The target is a phosphohistidine phosphatase from Aurantimonadaceae.

Target sequence: MSSSAPGRLLLLRHAHSSWALPGQRDHERPLDDRGRREALSIGSIFRDTGLEIDGIVTSSAVRAQETLAAFKDALGLDAPTMISDDLYALGPEAYLAAARRSGARSLLLVGHNPMAEDVVSALAPDGDAKALAVLKAGFPTAGLAVIEFDGPLAGIGPASGRLAAFHVPGPG

Starting nanobody, numbered sequentially along the chain: QLQLVESGGGLVQAGGSMRLSCAASGSGITITSGWHRQAPGKQRELVAAIGRRSTYYDDSVKGRFTISRDNTKNTVYLQMNSLKVEDTAVYYCARFVFTTPPKTYWGQGTQVTVSS

In silico complex, binder last:
């Protein structure tokens, strides 16, 4: 169900992952120890914001799902979750389509670079100065961009959002 | 509207190299560019992508394929080295343009056939 209220989009880049082993598919690469710590850290940081999440779409890649699991655990989050092969296999249009179709007011996407970085930059070229400085330095693993819109997610377009925050994980 | 012209495909022996090119003409500012491939009976899948600051490679091609671009020619390249029979597929250039609504433009596809 689409909301007519102002939307929020949260983009989480998956946390740090292990090197591929011989015979291991990229889709199956798991988080390493650093990535697990990053994912818990960013979850705790987001919990302190008090912002709500009422929908989740995650890449089907193992590292994305593991990032989400640790993030949810840190938050105590129980929101509708959809696993999407498109966020793994396709380009930035898949991220925008997921947001437009979600029916959520505050949607979390868990995905990959360059798609995450490019989508955030295209949606929210303006916003909080500190957040923009983080984005300019790059979208790190387990980084979390917070984009606020004046209208619902179903209507998002170029430069339609404001980068309200950009959180990065602590050392763990 | 953006039009994409792919070139560089064909037949190559295993272990060989090939460079694909994707030149764009028309209106639209490309944000993310990529190469996808589709083998017979398989779904189309992303092989490599290049954004503003970073690249992505499918694990099966890492270290062998390189995506690059020349913004002055509005062209994206895929350099494919150490080709394997498993790389045989139709390769599609993709360009994401963030308009309202956003749109991904696709080339017509170019066949790459790697013989043993």
């Amino acid at each position: 169900m689409s909301s007519s209220a102002p939307g929020r989009l949260l983009l989480l880049r998956h946390a740090h992952s292990s090197w591929a082993l011989p015979g291991q598919r990229d889709h199956e690469r798991p988080l390493d120890d650093r990535g697990r710590r990053e994912a818990l850290s960013i979850g705790s940081i987001f919990r302190d914001t008090g912002l709500e999440i009422d929908g989740i779409v995650t890449s089907s890649a193992v590292r994305a799902q593991e990032t989400l699991a640790a993030f949810k655990d840190a938050l105590g989050l129980d929101a509708p979750t959809m696993i999407s092969d498109d966020l793994y296999a396709l380009g930035p249009e898949a991220y925008l389509a997921a947001a437009r179709r979600s029916g959520a007011r505050s949607l979390l996407l868990v995905g990959h670079n360059p798609m995450a970085e490019d989508v955030v930059s295209a949606l929210a070229p303006d916003g909080d100065a500190k957040a923009l400085a983080v984005l300019k330095a790059g979208f790190p693993t387990a980084g979390l961009a917070v984009i606020e819109f004046d209208g619902p997610l179903a209507g998002i377009g170029p430069a339609s959002g404001r980068l309200a925050a950009f959180h990065v994980p602590g050392p763990g | 509207q953006l039009q994409l012209v792919e070139s560089g495909g064909g037949l190559v022996q295993a272990g060989g190299s090939m460079r694909l090119s994707c030149a764009a003409s028309g209106s639209g500012i490309t944000i993310t560019s990529g190469w996808h491939r589709q083998a017979p009976g398989k779904q189309r899948e992303l092989v490599a992508a290049i954004g503003r600051r970073s690249t992505y490679y499918d694990d099966s091609v890492k270290g062998r394929f390189t995506i690059s671009r020349d913004n002055t020619k509005n062209t994206v390249y895929l350099q494919m080295n150490s080709l394997k029979v498993e790389d045989t597929a139709v390769y599609y250039c993709a360009r994401f343009v963030f308009t309202t609504p956003p749109k991904t433009y696709w080339g017509q596809g170019t066949q790459v056939t790697v013989s043993s």

Every structure here, and every gain, loss or absence of change in affinity, is computed rather than measured.

## Mutant 1

With Thr32Val and Pro102Thr, predicted affinity falls below that of the starting design, which remains the current lead. The binder's Thr32, in CDR1, hydrogen-bonds to target Asp118, while its Pro102, in CDR3, rests against target Leu96 and Arg100. Valine lacks the hydroxyl for that bond, a possible cause, but the mutant has no reliable modelled complex.

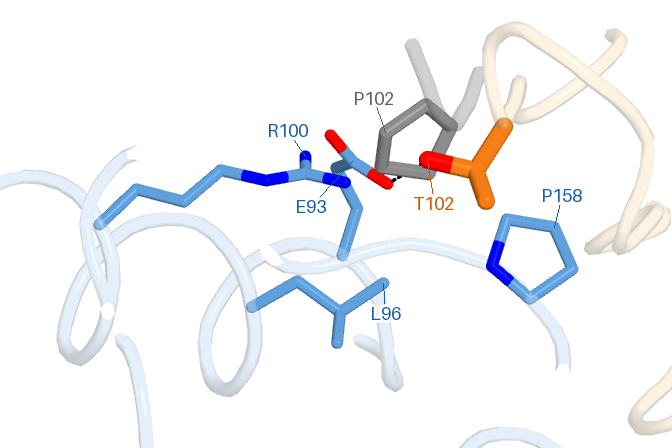
Pro102Thr, with the old side chain gray, the new one orange, and target Glu93, Leu96, Arg100 and Pro158 blue. Here and below, any dashes link polar atoms that lie close in one sampled model; the description keeps to bonds found in a majority of the models.

## Mutant 2

The calculation disfavors Phe98Tyr with Thr100Leu. In CDR3, Phe98 occupies a nonpolar patch formed by target Leu96, Ala122, Leu123, Gly157 and Pro158, whose edge Thr100 only grazes. The new contacts are uncertain, but burying a tyrosine hydroxyl there could be costly.

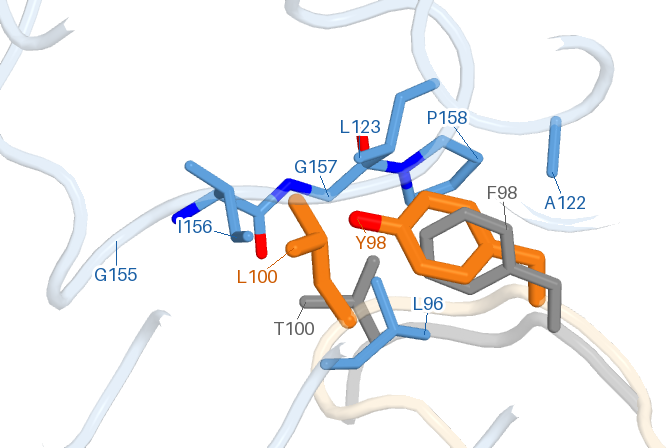
Phe98Tyr and Thr100Leu beside target Leu96, Ala122, Leu123 and Pro158.

## Mutant 3

Arg53Leu with Phe98Thr is expected to reduce affinity. Arg53, in CDR2, forms a salt bridge with target Glu117 and hydrogen-bonds to the target backbone at Lys136 and Ala137. A leucine side chain can do neither, and threonine is a small substitute for the Phe98 ring. Either loss might explain why the mutant cannot be placed dependably.

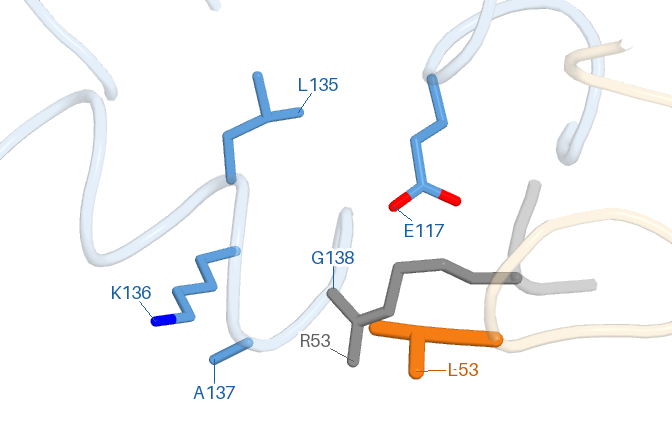
Arg53Leu near target Glu117, Lys136 and Ala137.

## Mutant 4

Combining Ile31Arg and Phe98Ser is predicted to be harmful. Ile31, in CDR1, lies against target Asp118, which arginine could in principle attract, but no convincing complex emerges. Serine probably leaves the nonpolar patch beneath Phe98 uncovered, although the two effects cannot be separated.

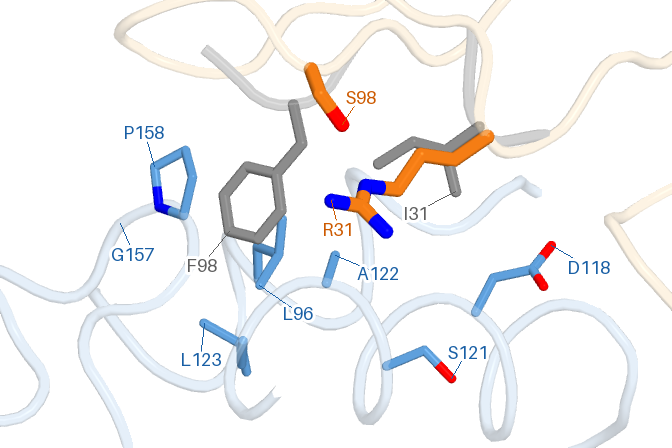
Phe98Ser and Ile31Arg overlaid on the earlier pose, with target Leu96, Asp118 and Leu123.

## Mutant 5

Predicted affinity falls with Arg52Tyr and Thr55Trp. In CDR2, Arg52 hydrogen-bonds to target Ser121 and, through its backbone, to target Asp118, while Thr55 brushes target Pro114. The mutant's arrangement is unresolved, but two aromatic rings may crowd this loop.

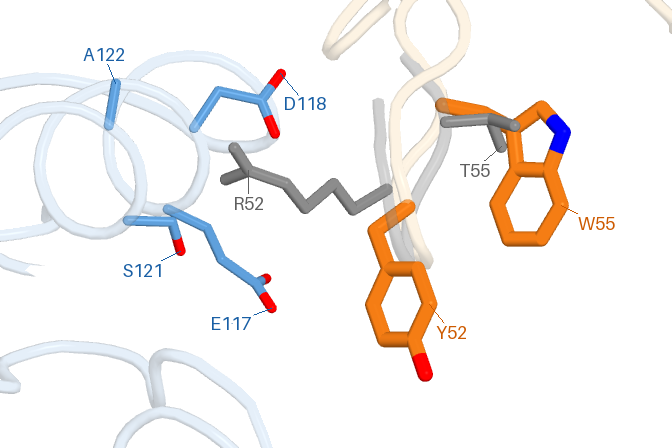
Arg52Tyr and Thr55Trp with target Glu117, Asp118, Ser121 and Ala122.

## Mutant 6

Phe96Gln with Pro101Val is disfavored by the calculation. In CDR3, Phe96 sits against target Pro92, Glu93 and Leu96, whereas Pro101 scarcely reaches target Arg100. Lost aromatic packing and a looser loop are both plausible causes, with no trustworthy structure to distinguish them.

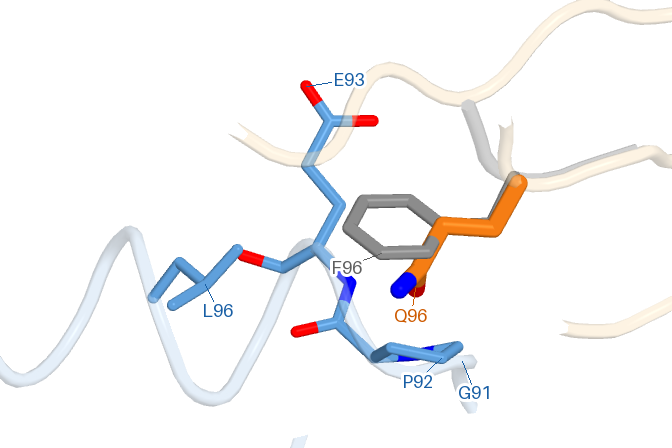
Phe96Gln overlaid on the earlier pose, with target Pro92, Glu93 and Leu96.

## Mutant 7

Together, Arg53Gly and Thr99Leu are expected to reduce affinity. Thr99, in CDR3, only skims target Pro158, so suspicion falls on glycine, which removes the salt bridge to target Glu117 and makes CDR2 more flexible. The mutant's own contacts are undetermined.

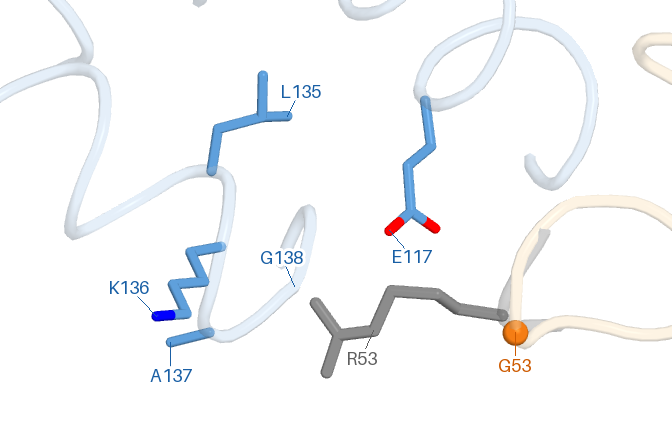
Arg53Gly overlaid on the earlier pose, with target Glu117, Lys136 and Ala137.

## Mutant 8

The single mutation Tyr56Pro is predicted to be harmful. Tyr56, in CDR2, makes only glancing contact with target Asp26, Tyr88, Asn113 and Pro114, yet the mutant has no well-defined binding mode. Proline restricts the backbone and lacks an amide hydrogen, so it may distort this segment.

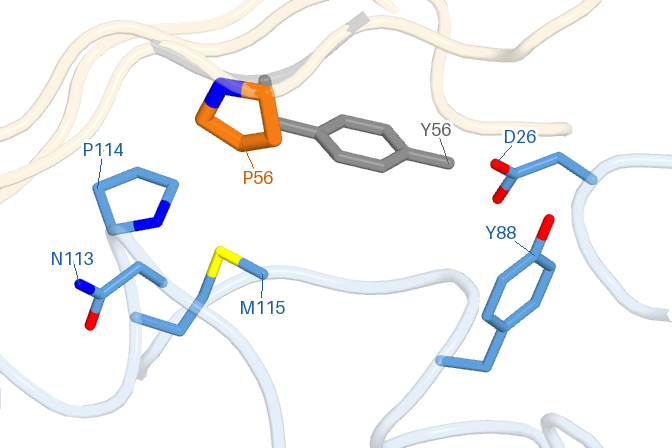
Tyr56Pro overlaid on the earlier pose, with target Asp26, Tyr88, Asn113 and Pro114.

## Mutant 9

Phe96Tyr and Phe98Tyr together lower predicted affinity. Both original rings lean on target Leu96, and the tyrosines cannot be positioned with confidence. Since only hydroxyls are added, at least one site seems intolerant of extra polarity or length.

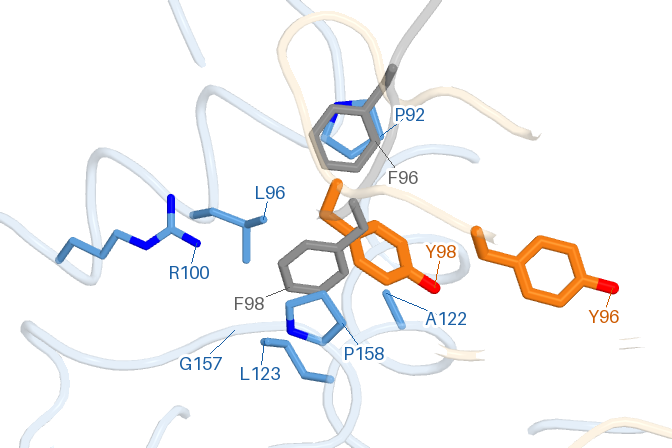
Phe98Tyr and Phe96Tyr with target Pro92, Leu96, Leu123 and Pro158.

## Mutant 10

The pair Ile31Lys and Gly51Tyr is disfavored by the calculation. Ile31 contacts target Asp118, and Gly51, in CDR2, lightly touches target Pro114 and Asp118. The new geometry is unclear, but there may be no room for a ring in place of glycine.

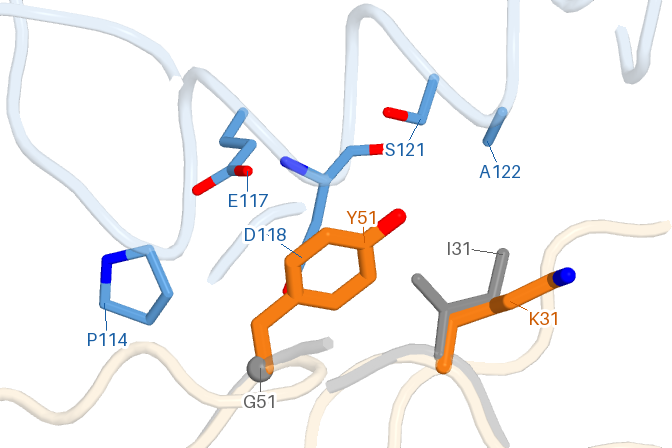
Gly51Tyr and Ile31Lys overlaid on the earlier pose, with target Pro114 and Asp118.

## Mutant 11

Arg52Leu is predicted to be harmless, but brings no clear gain and is not kept. Leucine loses the contacts with target Ser121 while preserving the backbone hydrogen bond to target Asp118. Elsewhere, binder Ser54 gains a hydrogen bond to target Glu117, while Leu46 loses its packing against target Ala89 and Arg53 its bond to target Ala137. The Arg52 side chain thus appears dispensable, suggesting that mutant 5 suffers from what it adds.

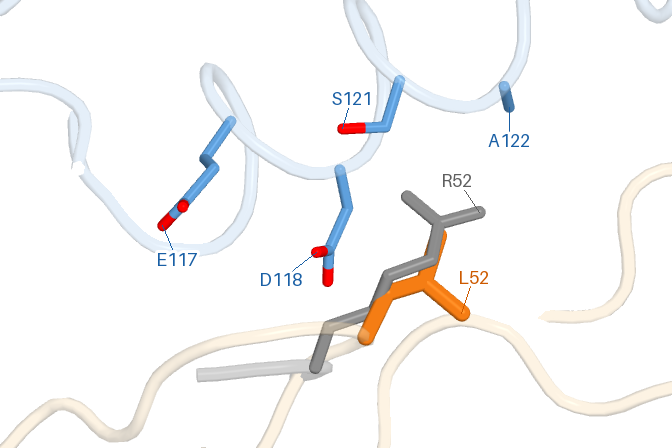
Arg52Leu beside target Glu117, Asp118 and Ser121.

## Mutant 12

With Thr32Val and Gly51Leu, predicted affinity falls. Valine cannot keep the side-chain hydrogen bond to target Asp118, and leucine adds bulk near target Pro114. No reliable complex results, and since neither position is ever changed alone, the blame stays undivided.

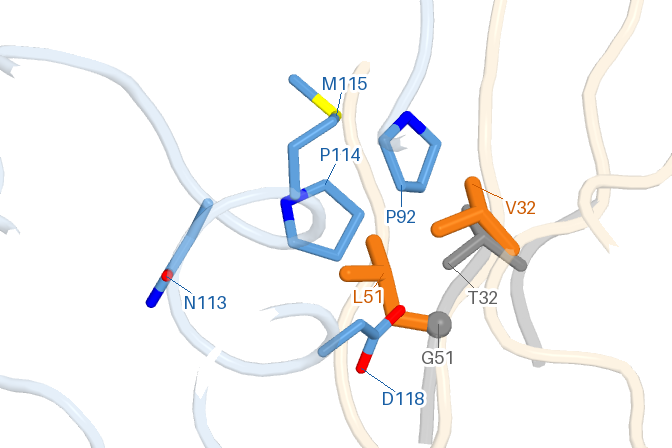
Thr32Val and Gly51Leu overlaid on the earlier pose, with target Pro92, Pro114 and Asp118.

## Mutant 13

With Tyr56Arg, predicted affinity rises sharply, and this mutant becomes the current lead. Where tyrosine only grazes the surface, arginine hydrogen-bonds to the backbone of target Tyr88 and lies along target His112, Asn113 and Met115. Its reach and hydrogen-bond donors apparently outweigh repulsion from nearby target Arg63.

Other contacts shift too. Binder Ser54 bonds to target Glu117, and Arg53 settles against target Lys136 while losing its bond to target Ala137. Binder Leu46 leaves target Ala89, and Asp58 approaches the similarly charged target Asp26.

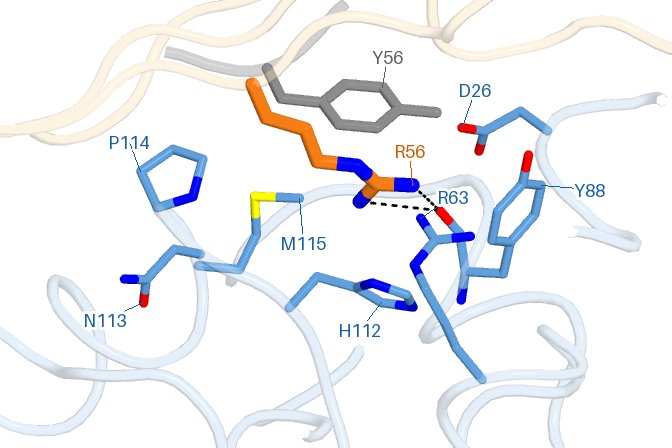
Tyr56Arg among target Arg63, Tyr88, His112, Asn113 and Met115.

## Mutant 14

Added to the current lead, Pro102Lys is expected to reduce affinity greatly. Proline rests on target Leu96, whereas the lysine mutant finds no dependable placement. A long, charged side chain may fit poorly beside that leucine or disturb CDR3.

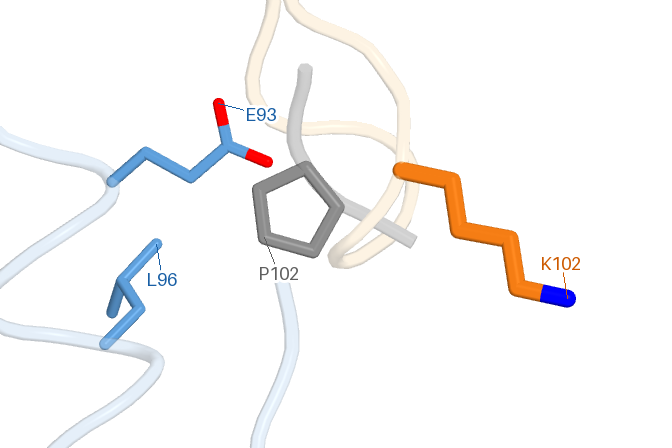
Pro102Lys near target Glu93 and Leu96.

## Mutant 15

Pro102Met is strongly disfavored by the calculation. Methionine touches target Leu96 and also reaches target Ala122, Leu123, Gly157 and Pro158, the patch that Phe98 uses. Binder Arg53 gains a bond to the backbone of target Leu135, but Ser54 loses its bond to target Glu117, and framework Asp59 loses packing against target Ala20 and Arg29. Crowding in CDR3 may shift the whole binder, so more local contact need not mean a better interface.

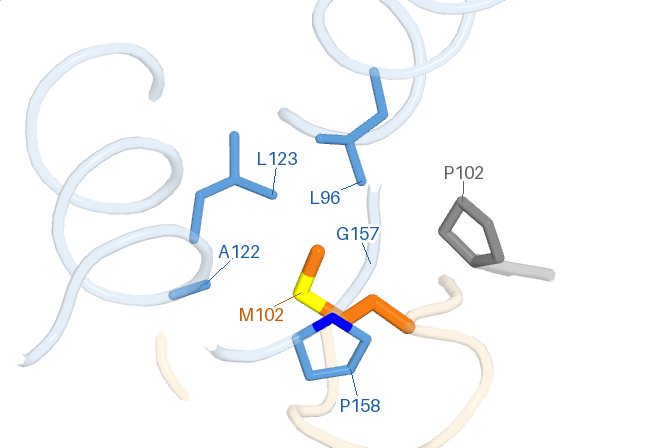
Pro102Met with target Leu96, Ala122, Leu123, Gly157 and Pro158.

## Mutant 16

Predicted affinity falls steeply with Phe98Glu and Thr104Tyr. Glutamate would bring a charge into the nonpolar patch, and tyrosine would probably disrupt the hydrogen bonding between Thr104, in CDR3, and target Glu93. Either could be responsible, as the mutant's contacts cannot be established.

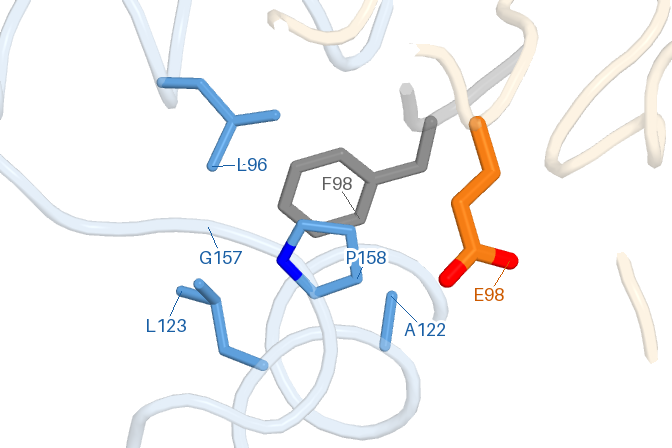
Phe98Glu overlaid on the earlier pose, with target Leu96, Ala122, Leu123 and Pro158.

## Mutant 17

Ile29Asp with Pro102Gly is predicted to be helpful, and both mutations join the current lead. Position 29, in CDR1, has no stable target contact before or after. Glycine gives up packing against target Leu96 and just brushes target Glu93, while the backbone of binder Pro101 gains a hydrogen bond to target Arg100. Added flexibility may allow that bond, but neither mutation can be credited alone.

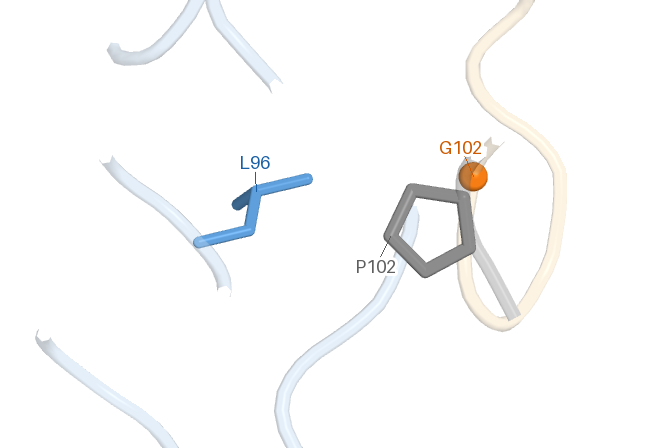
Pro102Gly beside target Leu96.

## The resulting design

The best design carries Ile29Asp, Tyr56Arg and Pro102Gly. Its predicted affinity is far above that of the start, and its interface is modelled with confidence.

Final sequence: QLQLVESGGGLVQAGGSMRLSCAASGSGDTITSGWHRQAPGKQRELVAAIGRRSTRYDDSVKGRFTISRDNTKNTVYLQMNSLKVEDTAVYYCARFVFTTPGKTYWGQGTQVTVSS

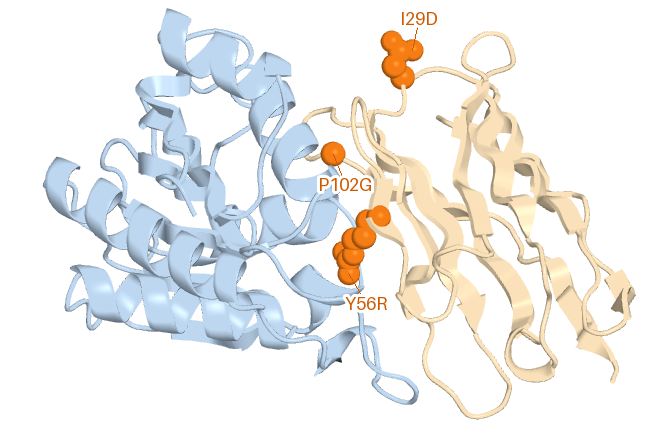
The final complex, with the target pale blue, the binder pale orange and the changed side chains as orange spheres.

## What the target wants

In CDR3, the predictions favor phenylalanines at 96 and 98 over the nonpolar surface around target Leu96, with Thr104 bonding to target Glu93. Elsewhere they favor hydrogen-bonding side chains: Thr32 for target Asp118, Arg53 and Ser54 near target Glu117, and Arg56 for the backbone of target Tyr88. Arg56 is the only gain traced to a single mutation; the other preferences rest on paired changes or modelled contacts. Binder position 52 bonds through its backbone and tolerates leucine, while framework Asp59 forms a salt bridge with target Arg29.

The predictions argue against proline at binder position 56 and long side chains at 102, where glycine is accommodated. Less directly, they discourage polar replacements at 96 and 98, bulk at 51, and the loss of Thr32 or Arg53.